# Side-chain swaps in a minibinder against a flavin reductase-like protein

The target, a flavin reductase like domain-containing protein from Bacillaceae: MLRKIDRVKMHSYPGMVAVVGTYGDENPNFMAAGWHSFLSIDPPMYGVAIGRERFTYKCLQQKEKFTINFLPESLAEFIQLSGSVSGEDVHKTEVANLQTRDAETVNAPYLEDAYIVYECSVNNMVITGDHEWVIGDIEACHVDEGLFQEDGLPNFEKLNIPLYLGRSTYVTLEAQAKQKQYKKPYEDDSEKS

The starting design, a 63-residue minibinder: GLTEEEKKKKKRKKVRKSNKKAIKKVEEKPDKGDKSDSPFGMTKKEVLELLKRMQKKFEEENQ

This is the structural model for those sequences.
Amino acid sequence: MLRKIDRVKMHSYPGMVAVVGTYGDENPNFMAAGWHSFLSIDPPMYGVAIGRERFTYKCLQQKEKFTINFLPESLAEFIQLSGSVSGEDVHKTEVANLQTRDAETVNAPYLEDAYIVYECSVNNMVITGDHEWVIGDIEACHVDEGLFQEDGLPNFEKLNIPLYLGRSTYVTLEAQAKQKQYKKPYEDDSEKS
Amino acid sequence: GLTEEEKKKKKRKKVRKSNKKAIKKVEEKPDKGDKSDSPFGMTKKEVLELLKRMQKKFEEENQ
């Protein structure tokens, strides 16, 4: 039974975490962002909410280039660290012994251990309360294709995708998790039996 | 040039030094309590524990 409550329950989880890559002054900077989404198929566009107080926001104002990095569950501690401390204070990838590369189409760094990377140029930034909604044009996409099936679905025997629950807590799907594919109404269900 | 063993030892020293610097920097910051301005926020104590755990895990994997 629904009940009206006094505060908004922030129900954006379970969800994937986007790790935003930017160049600071000279060093790469990475920050976990929990509020993000595809915005457009054509042209391909991606959005991410960034707090205006964050070092990452300052970097984006100056260079207007970034990456979106999706990391496997084995790097959840890095994801958590990257969202918990400022790149001004901690050289996050050095602490975590993670390799970075220069992006190919934009002036921003990406993580070699990511299973998907979007290289982005800032299209616009829109004030949304205490965050800015950063709108990016996706200029390039990198995929670790060996972690995906031919039909494009993740191979959960090889890839554990961390889903954030909030409160520094992560879950991933087991390889044997049940999947259901919905077919067109006319299809003969006898093929499945 | 350096051997593979010398490269590994140099890498371990660099990571250890960076982690010690990070811990010191976090320890110097004011303790703001457990409320965080971000969805991934942690208390000062929790951040220090995370950094120490990451270093211990790195040392065990790179013996």

The site centered on target residues 77 to 99, with neighboring strands and loops, and the binder met it with two helices joined by a loop. Helix 1 lay along the target's Val90, Glu94 and Asn97, and helix 2 along its Glu77, Leu81 and Val85. Between them, the binder's Phe40 sat in a largely nonpolar pocket. All structures here were modeled, so every effect on binding should be read as a prediction rather than a measurement.

## The central loop and its flanks

F40L+R53M was predicted to bind more weakly than the starting design. In the loop, Leu40 kept the aromatic ring's contacts with the target's Val17, Ala32, Ala33 and Tyr164 but no longer reached Gly34 or Gly83. On helix 2, Met53 rested against the target's Glu77, where arginine had formed a salt bridge, and the binder's Lys57 took over that pairing. A less completely filled pocket was a plausible cause, although the swaps were not separated.

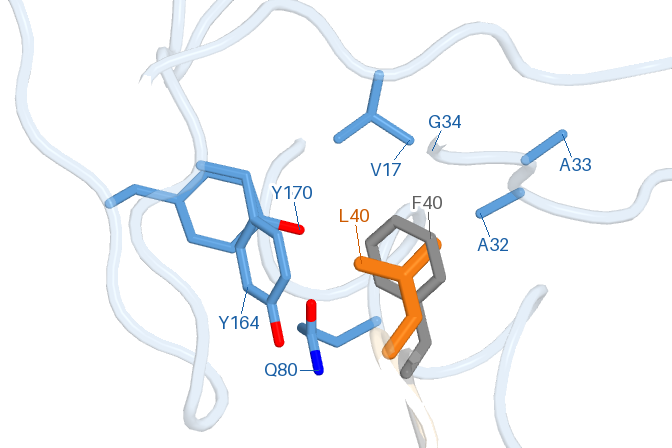
F40L near the target's Val17, Ala32, Ala33 and Tyr164, with the old side chain gray, the new one orange and target residues blue. These views use one predicted model apiece and draw its polar contacts as dashes; the text counts only contacts that most of the models share.

For V26G+S38D, predicted binding was much weaker, and the starting design remained the current lead. Val26 on helix 1 had only grazed the target's Val90, and Ser38 in the loop its Arg54. The new design could not be placed reliably, so contacts offered no explanation. Glycine tends to destabilize helices, which may have contributed.

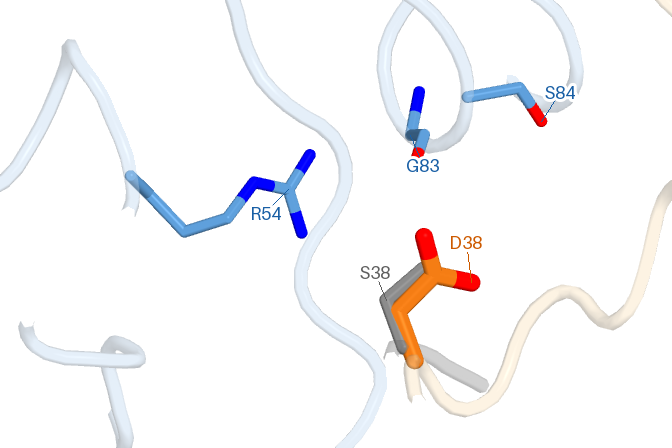
S38D with the target's Arg54, Gly83 and Ser84.

N19I+K35L was computed to be favorable and became the current lead. On helix 1, Asn19 had scarcely met the target's Val95, whereas isoleucine packed against it, pairing two nonpolar side chains. In the loop, Leu35 brushed the target's Ser84 and Val85, where lysine had held no lasting contact. The binder's neighboring Ser36 also gained a hydrogen bond to the backbone of target Gly83. Either swap could have supplied the benefit.

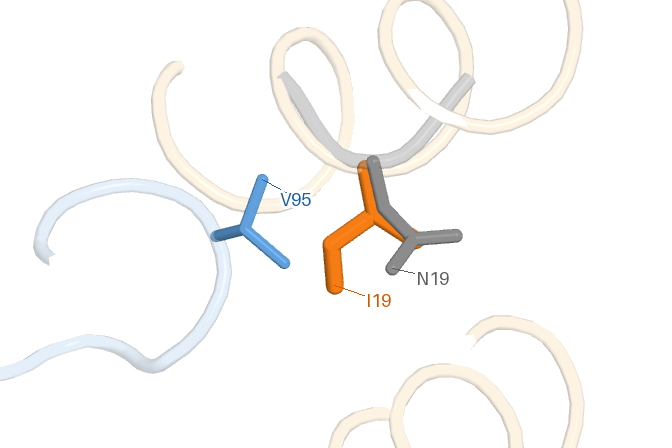
N19I beside the target's Val95.

Adding S36E+R53S gave a design predicted to bind more tightly still, and it took over as the current lead. Glu36 gave up serine's hydrogen bond but lay along the target's Ser84, Val85 and Ser86 and formed a salt bridge with its Arg54. On helix 2, Ser53 surrendered arginine's salt bridge to target Glu77, while the binder's Met54 gained packing against Glu77 and Val95. The longer, acidic loop side chain probably suited a spot with both a surface to cover and a positive charge to meet.

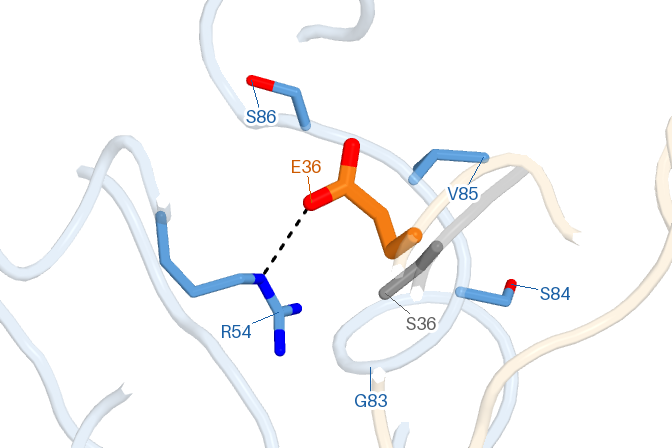
S36E with the target's Arg54, Ser84, Val85 and Ser86.

## Helix 2 and the surrounding contacts

K29I+M54N was computed to be strongly unfavorable. In the current lead, Lys29 at the start of the loop formed a salt bridge with the target's Asp89, and Met54 on helix 2 spanned its Glu77, Leu81, Val95 and Ala96. Isoleucine could not supply the charge, and asparagine was short and polar for that mostly nonpolar patch. With no dependable model of the complex, both explanations remained conjecture.

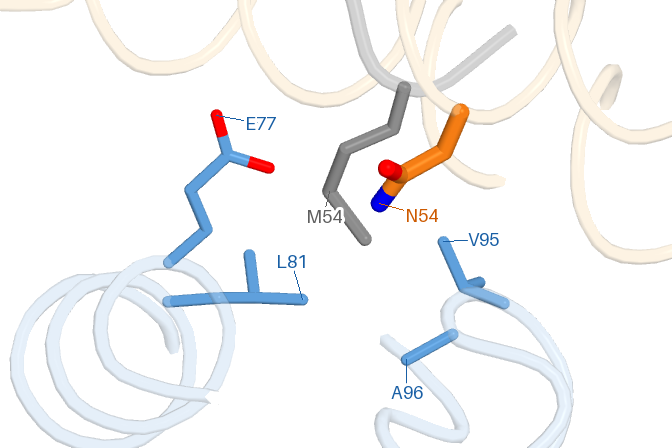
M54N with the target's Glu77, Leu81, Val95 and Ala96.

Predicted binding was also far weaker with V47K+M54I, both on helix 2. Lys47 still packed against the target's Val85, as valine had, and added a hydrogen bond to the backbone of Ser84. Ile54 retained only the contact with target Glu77, and the binder's Glu36 lost its salt bridge. A long, charged side chain at position 47 may have disturbed the nearby loop.

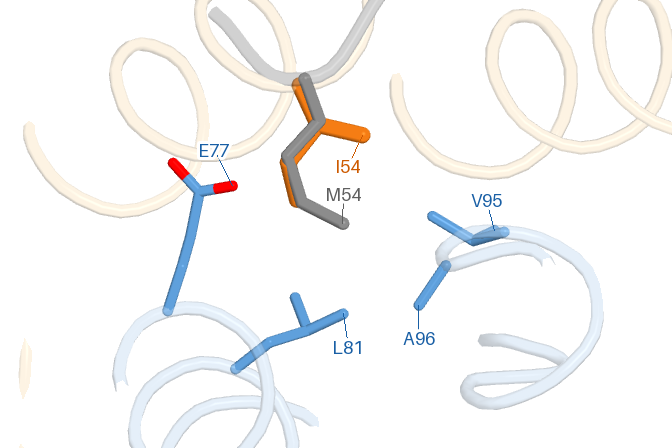
M54I with the target's Glu77, Leu81, Val95 and Ala96.

The F40Y+M54Q design was predicted to bind much more weakly than the current lead. Tyrosine added a hydroxyl to the ring that had occupied the target pocket, and glutamine put an amide where methionine had met target Leu81 and Val95. Both made nonpolar contact points more polar, but the binder's position was too uncertain to show which mattered.

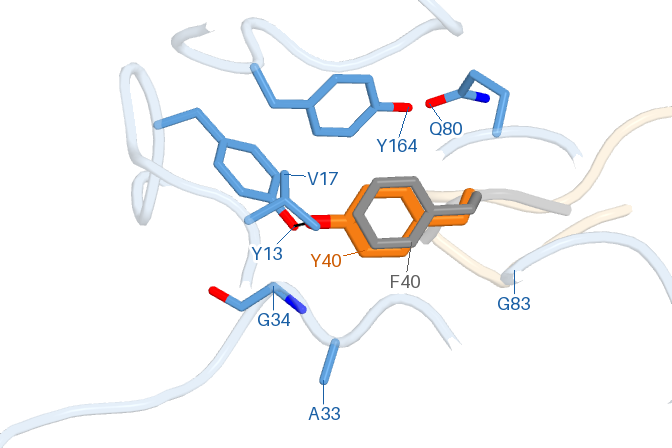
F40Y with the target's Val17, Ala33, Gly34, Gly83 and Tyr164.

S18A+S38Y was computed to be highly unfavorable. On helix 1, Ala18 lost serine's hydrogen bond to target Glu94 but packed against Glu94 and Val95. In the current lead's loop, Ser38 hydrogen-bonded to the target's Arg54 and the backbone of Gly83. Tyrosine made neither bond, and the binder's Glu36 also lost hold of Arg54, suggesting that the bulky ring fitted this stretch poorly.

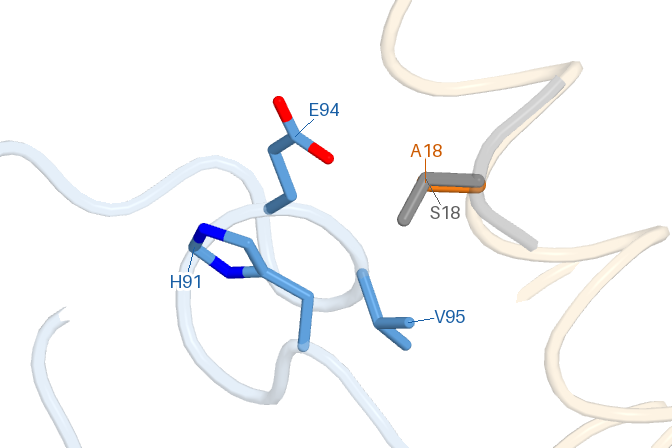
S18A near the target's His91, Glu94 and Val95.

With S18A+M54I, predicted binding was essentially unchanged, and the current lead was kept. Ala18 again traded a hydrogen bond for added packing, while Ile54 touched target Glu77 and Val95 but not Leu81 or Ala96. Since these swaps were tolerated together, S38Y and V47K became the likelier causes of the large losses in the earlier designs that shared them.

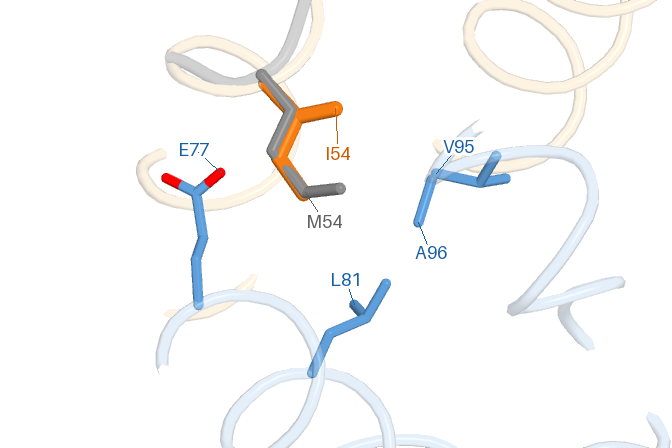
M54I, here paired with S18A, near the target's Glu77, Leu81, Val95 and Ala96.

## Helix 1 and the length of the loop

K11L+D37K likewise made little difference to predicted binding and was not carried forward. On helix 1, lysine and leucine at position 11 both merely skimmed the target's Asn97. In the loop, Asp37 had sat near the like-charged target Glu53. Lysine removed that mismatch but came only loosely into contact with the target's Glu53, Arg54 and Asp130. Both positions appeared too peripheral to matter much.

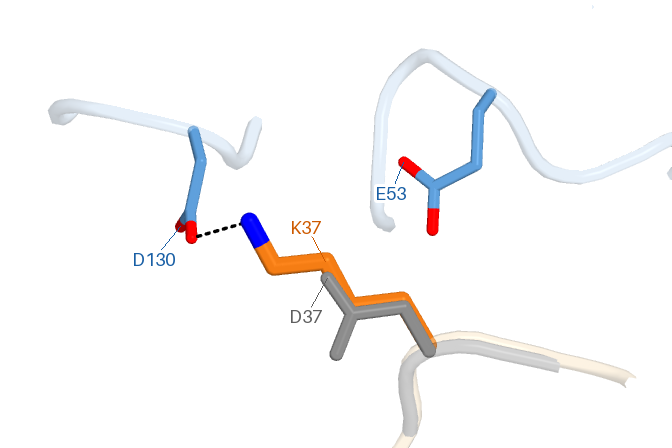
D37K with the target's Glu53 and Asp130.

M42L+V47E was predicted to bind far more weakly. In the loop, Leu42 kept methionine's contact with target Ser84 but lost Gln80. On helix 2, Glu47 made only a glancing contact with target Val85, against which valine had packed. The binder shifted, and its Lys14 lost the salt bridge to target Glu94. Both charges tried at position 47 had now accompanied large losses, consistent with a preference for a nonpolar side chain.

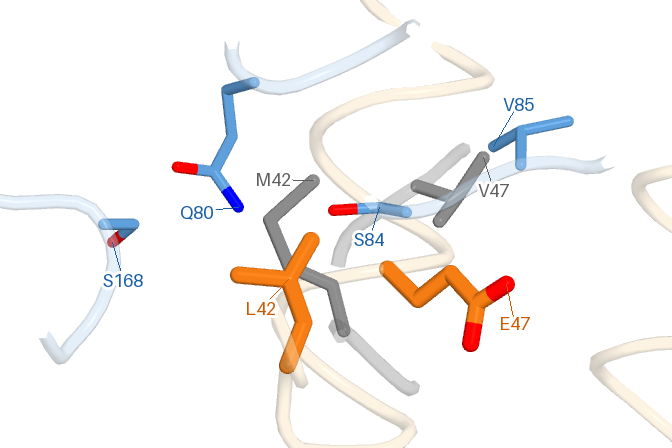
M42L+V47E with the target's Gln80, Ser84, Val85 and Ser168.

The loop pair L35N+F40Y was computed to be very unfavorable. Asn35 lost leucine's light touch on the target's Ser84 and Val85, yet Tyr40 kept all of phenylalanine's pocket contacts, so the ring evidently could fit. The binder's Glu36, however, lost its contacts with target Arg54 and Ser84. Burying a hydroxyl or loosening the loop could each have been costly, and the contacts did not distinguish them.

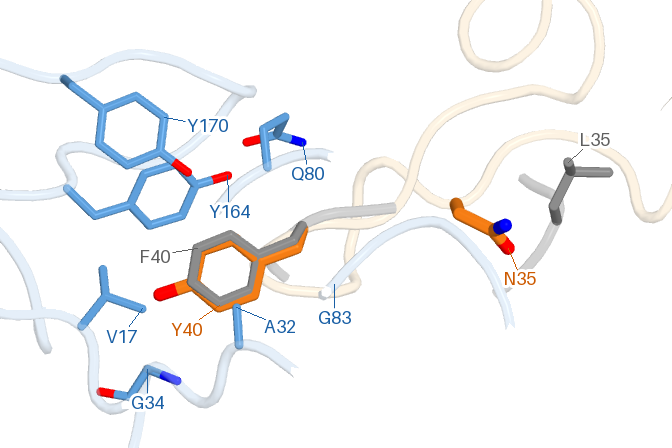
L35N+F40Y with the target's Val17, Ala32, Gly34, Gly83 and Tyr164.

On helix 1, S18D+I19L left predicted binding much weaker. Asp18 placed a negative charge beside target Glu94, where serine had made a hydrogen bond, and the binder's Lys14 stopped packing against that glutamate. Leu19 still met target Val95, as isoleucine had. Because alanine had been tolerated at position 18, charge repulsion was a better explanation than the missing hydrogen bond.

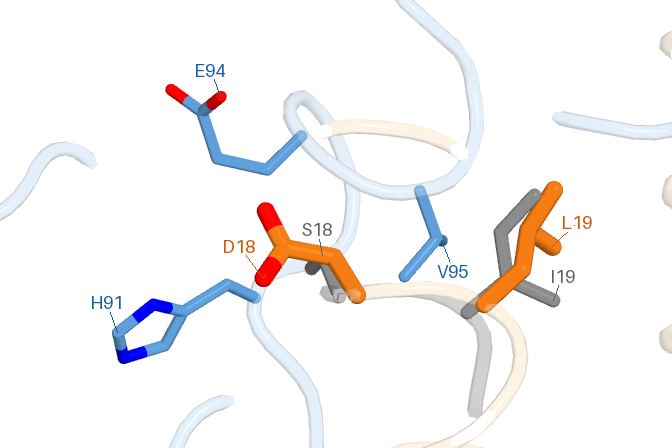
S18D+I19L with the target's His91, Glu94 and Val95.

F40Y+M42S, both in the loop, was predicted to bind much more weakly. The binder moved, and Tyr40 left the pocket, only brushing target residues such as Tyr13 and Tyr164. Ser42 replaced methionine's packing with hydrogen bonds to the target's Gln80 and Ser168, while the binder's Ser18 lost its bond to target Glu94. The new polar contacts apparently did not compensate for the vacated pocket.

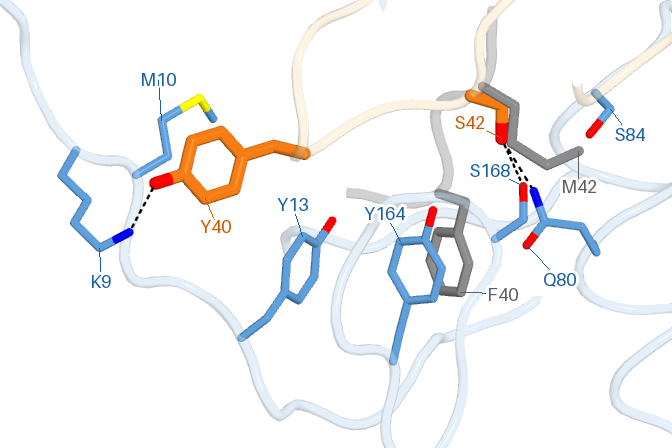
F40Y+M42S with the target's Tyr13, Gln80, Ser84, Tyr164 and Ser168, the old binder laid onto the new pose.

I19M+G41A was computed to be unfavorable. On helix 1, Met19 preserved the packing against target Val95. In the loop, Ala41 lost glycine's slight contact with target Gly83, and the binder's Glu36 came away from target residues 84 to 86. Glycine permits backbone shapes that alanine resists, so the loop may have been strained, although a cost from methionine could not be excluded.

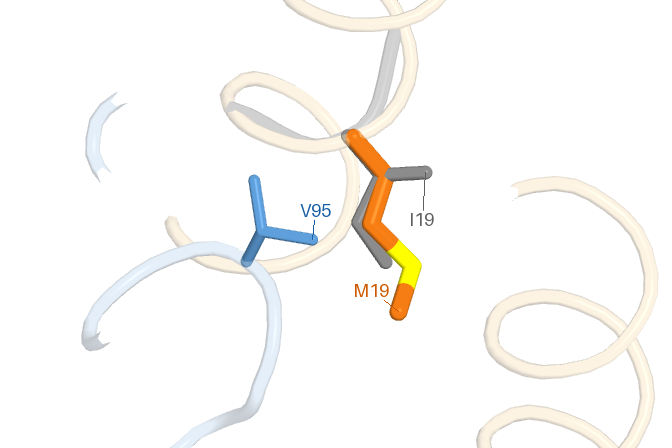
I19M beside the target's Val95.

## The interface as a whole

The best design overall carried N19I+K35L+S36E+R53S. It was predicted to bind more tightly than the starting design, and its interface was modeled with confidence.

Its sequence: GLTEEEKKKKKRKKVRKSIKKAIKKVEEKPDKGDLEDSPFGMTKKEVLELLKSMQKKFEEENQ

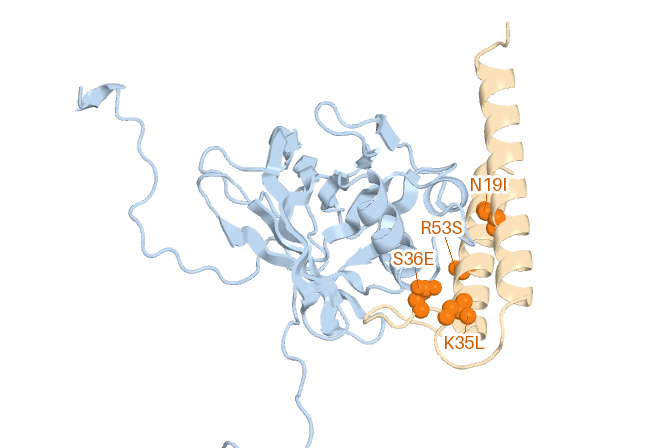
The whole final complex, with the target pale blue, the binder pale orange and side chains that differ from the start as orange spheres.

Because swaps came in pairs, preferences at single positions remained inferences. In the binder's loop, the predictions favored phenylalanine at 40 to fill the pocket beside target Val17 and Tyr164, glycine at 41, and methionine at 42 against target Gln80 and Ser84. They also favored glutamate at 36 and a small hydrogen-bonding serine at 38, both meeting target Arg54, with leucine at 35.

On the binder's helices, they favored nonpolar side chains facing nonpolar target residues: Ile19 against Val95, Val47 against Val85, and methionine, or alternatively isoleucine, at 54 near Val95. Position 18 suited a small, uncharged residue beside target Glu94. The binder's Lys14, Lys29 and Lys57 paired with the target's Glu94, Asp89 and Glu77, while its positions 11 and 37 appeared permissive and arginine at 53 dispensable.

The predictions argued against designs with a negative charge at binder position 18, either charge at 47, tyrosine or aspartate at 38, leucine or tyrosine at 40, or a polar amide at 54.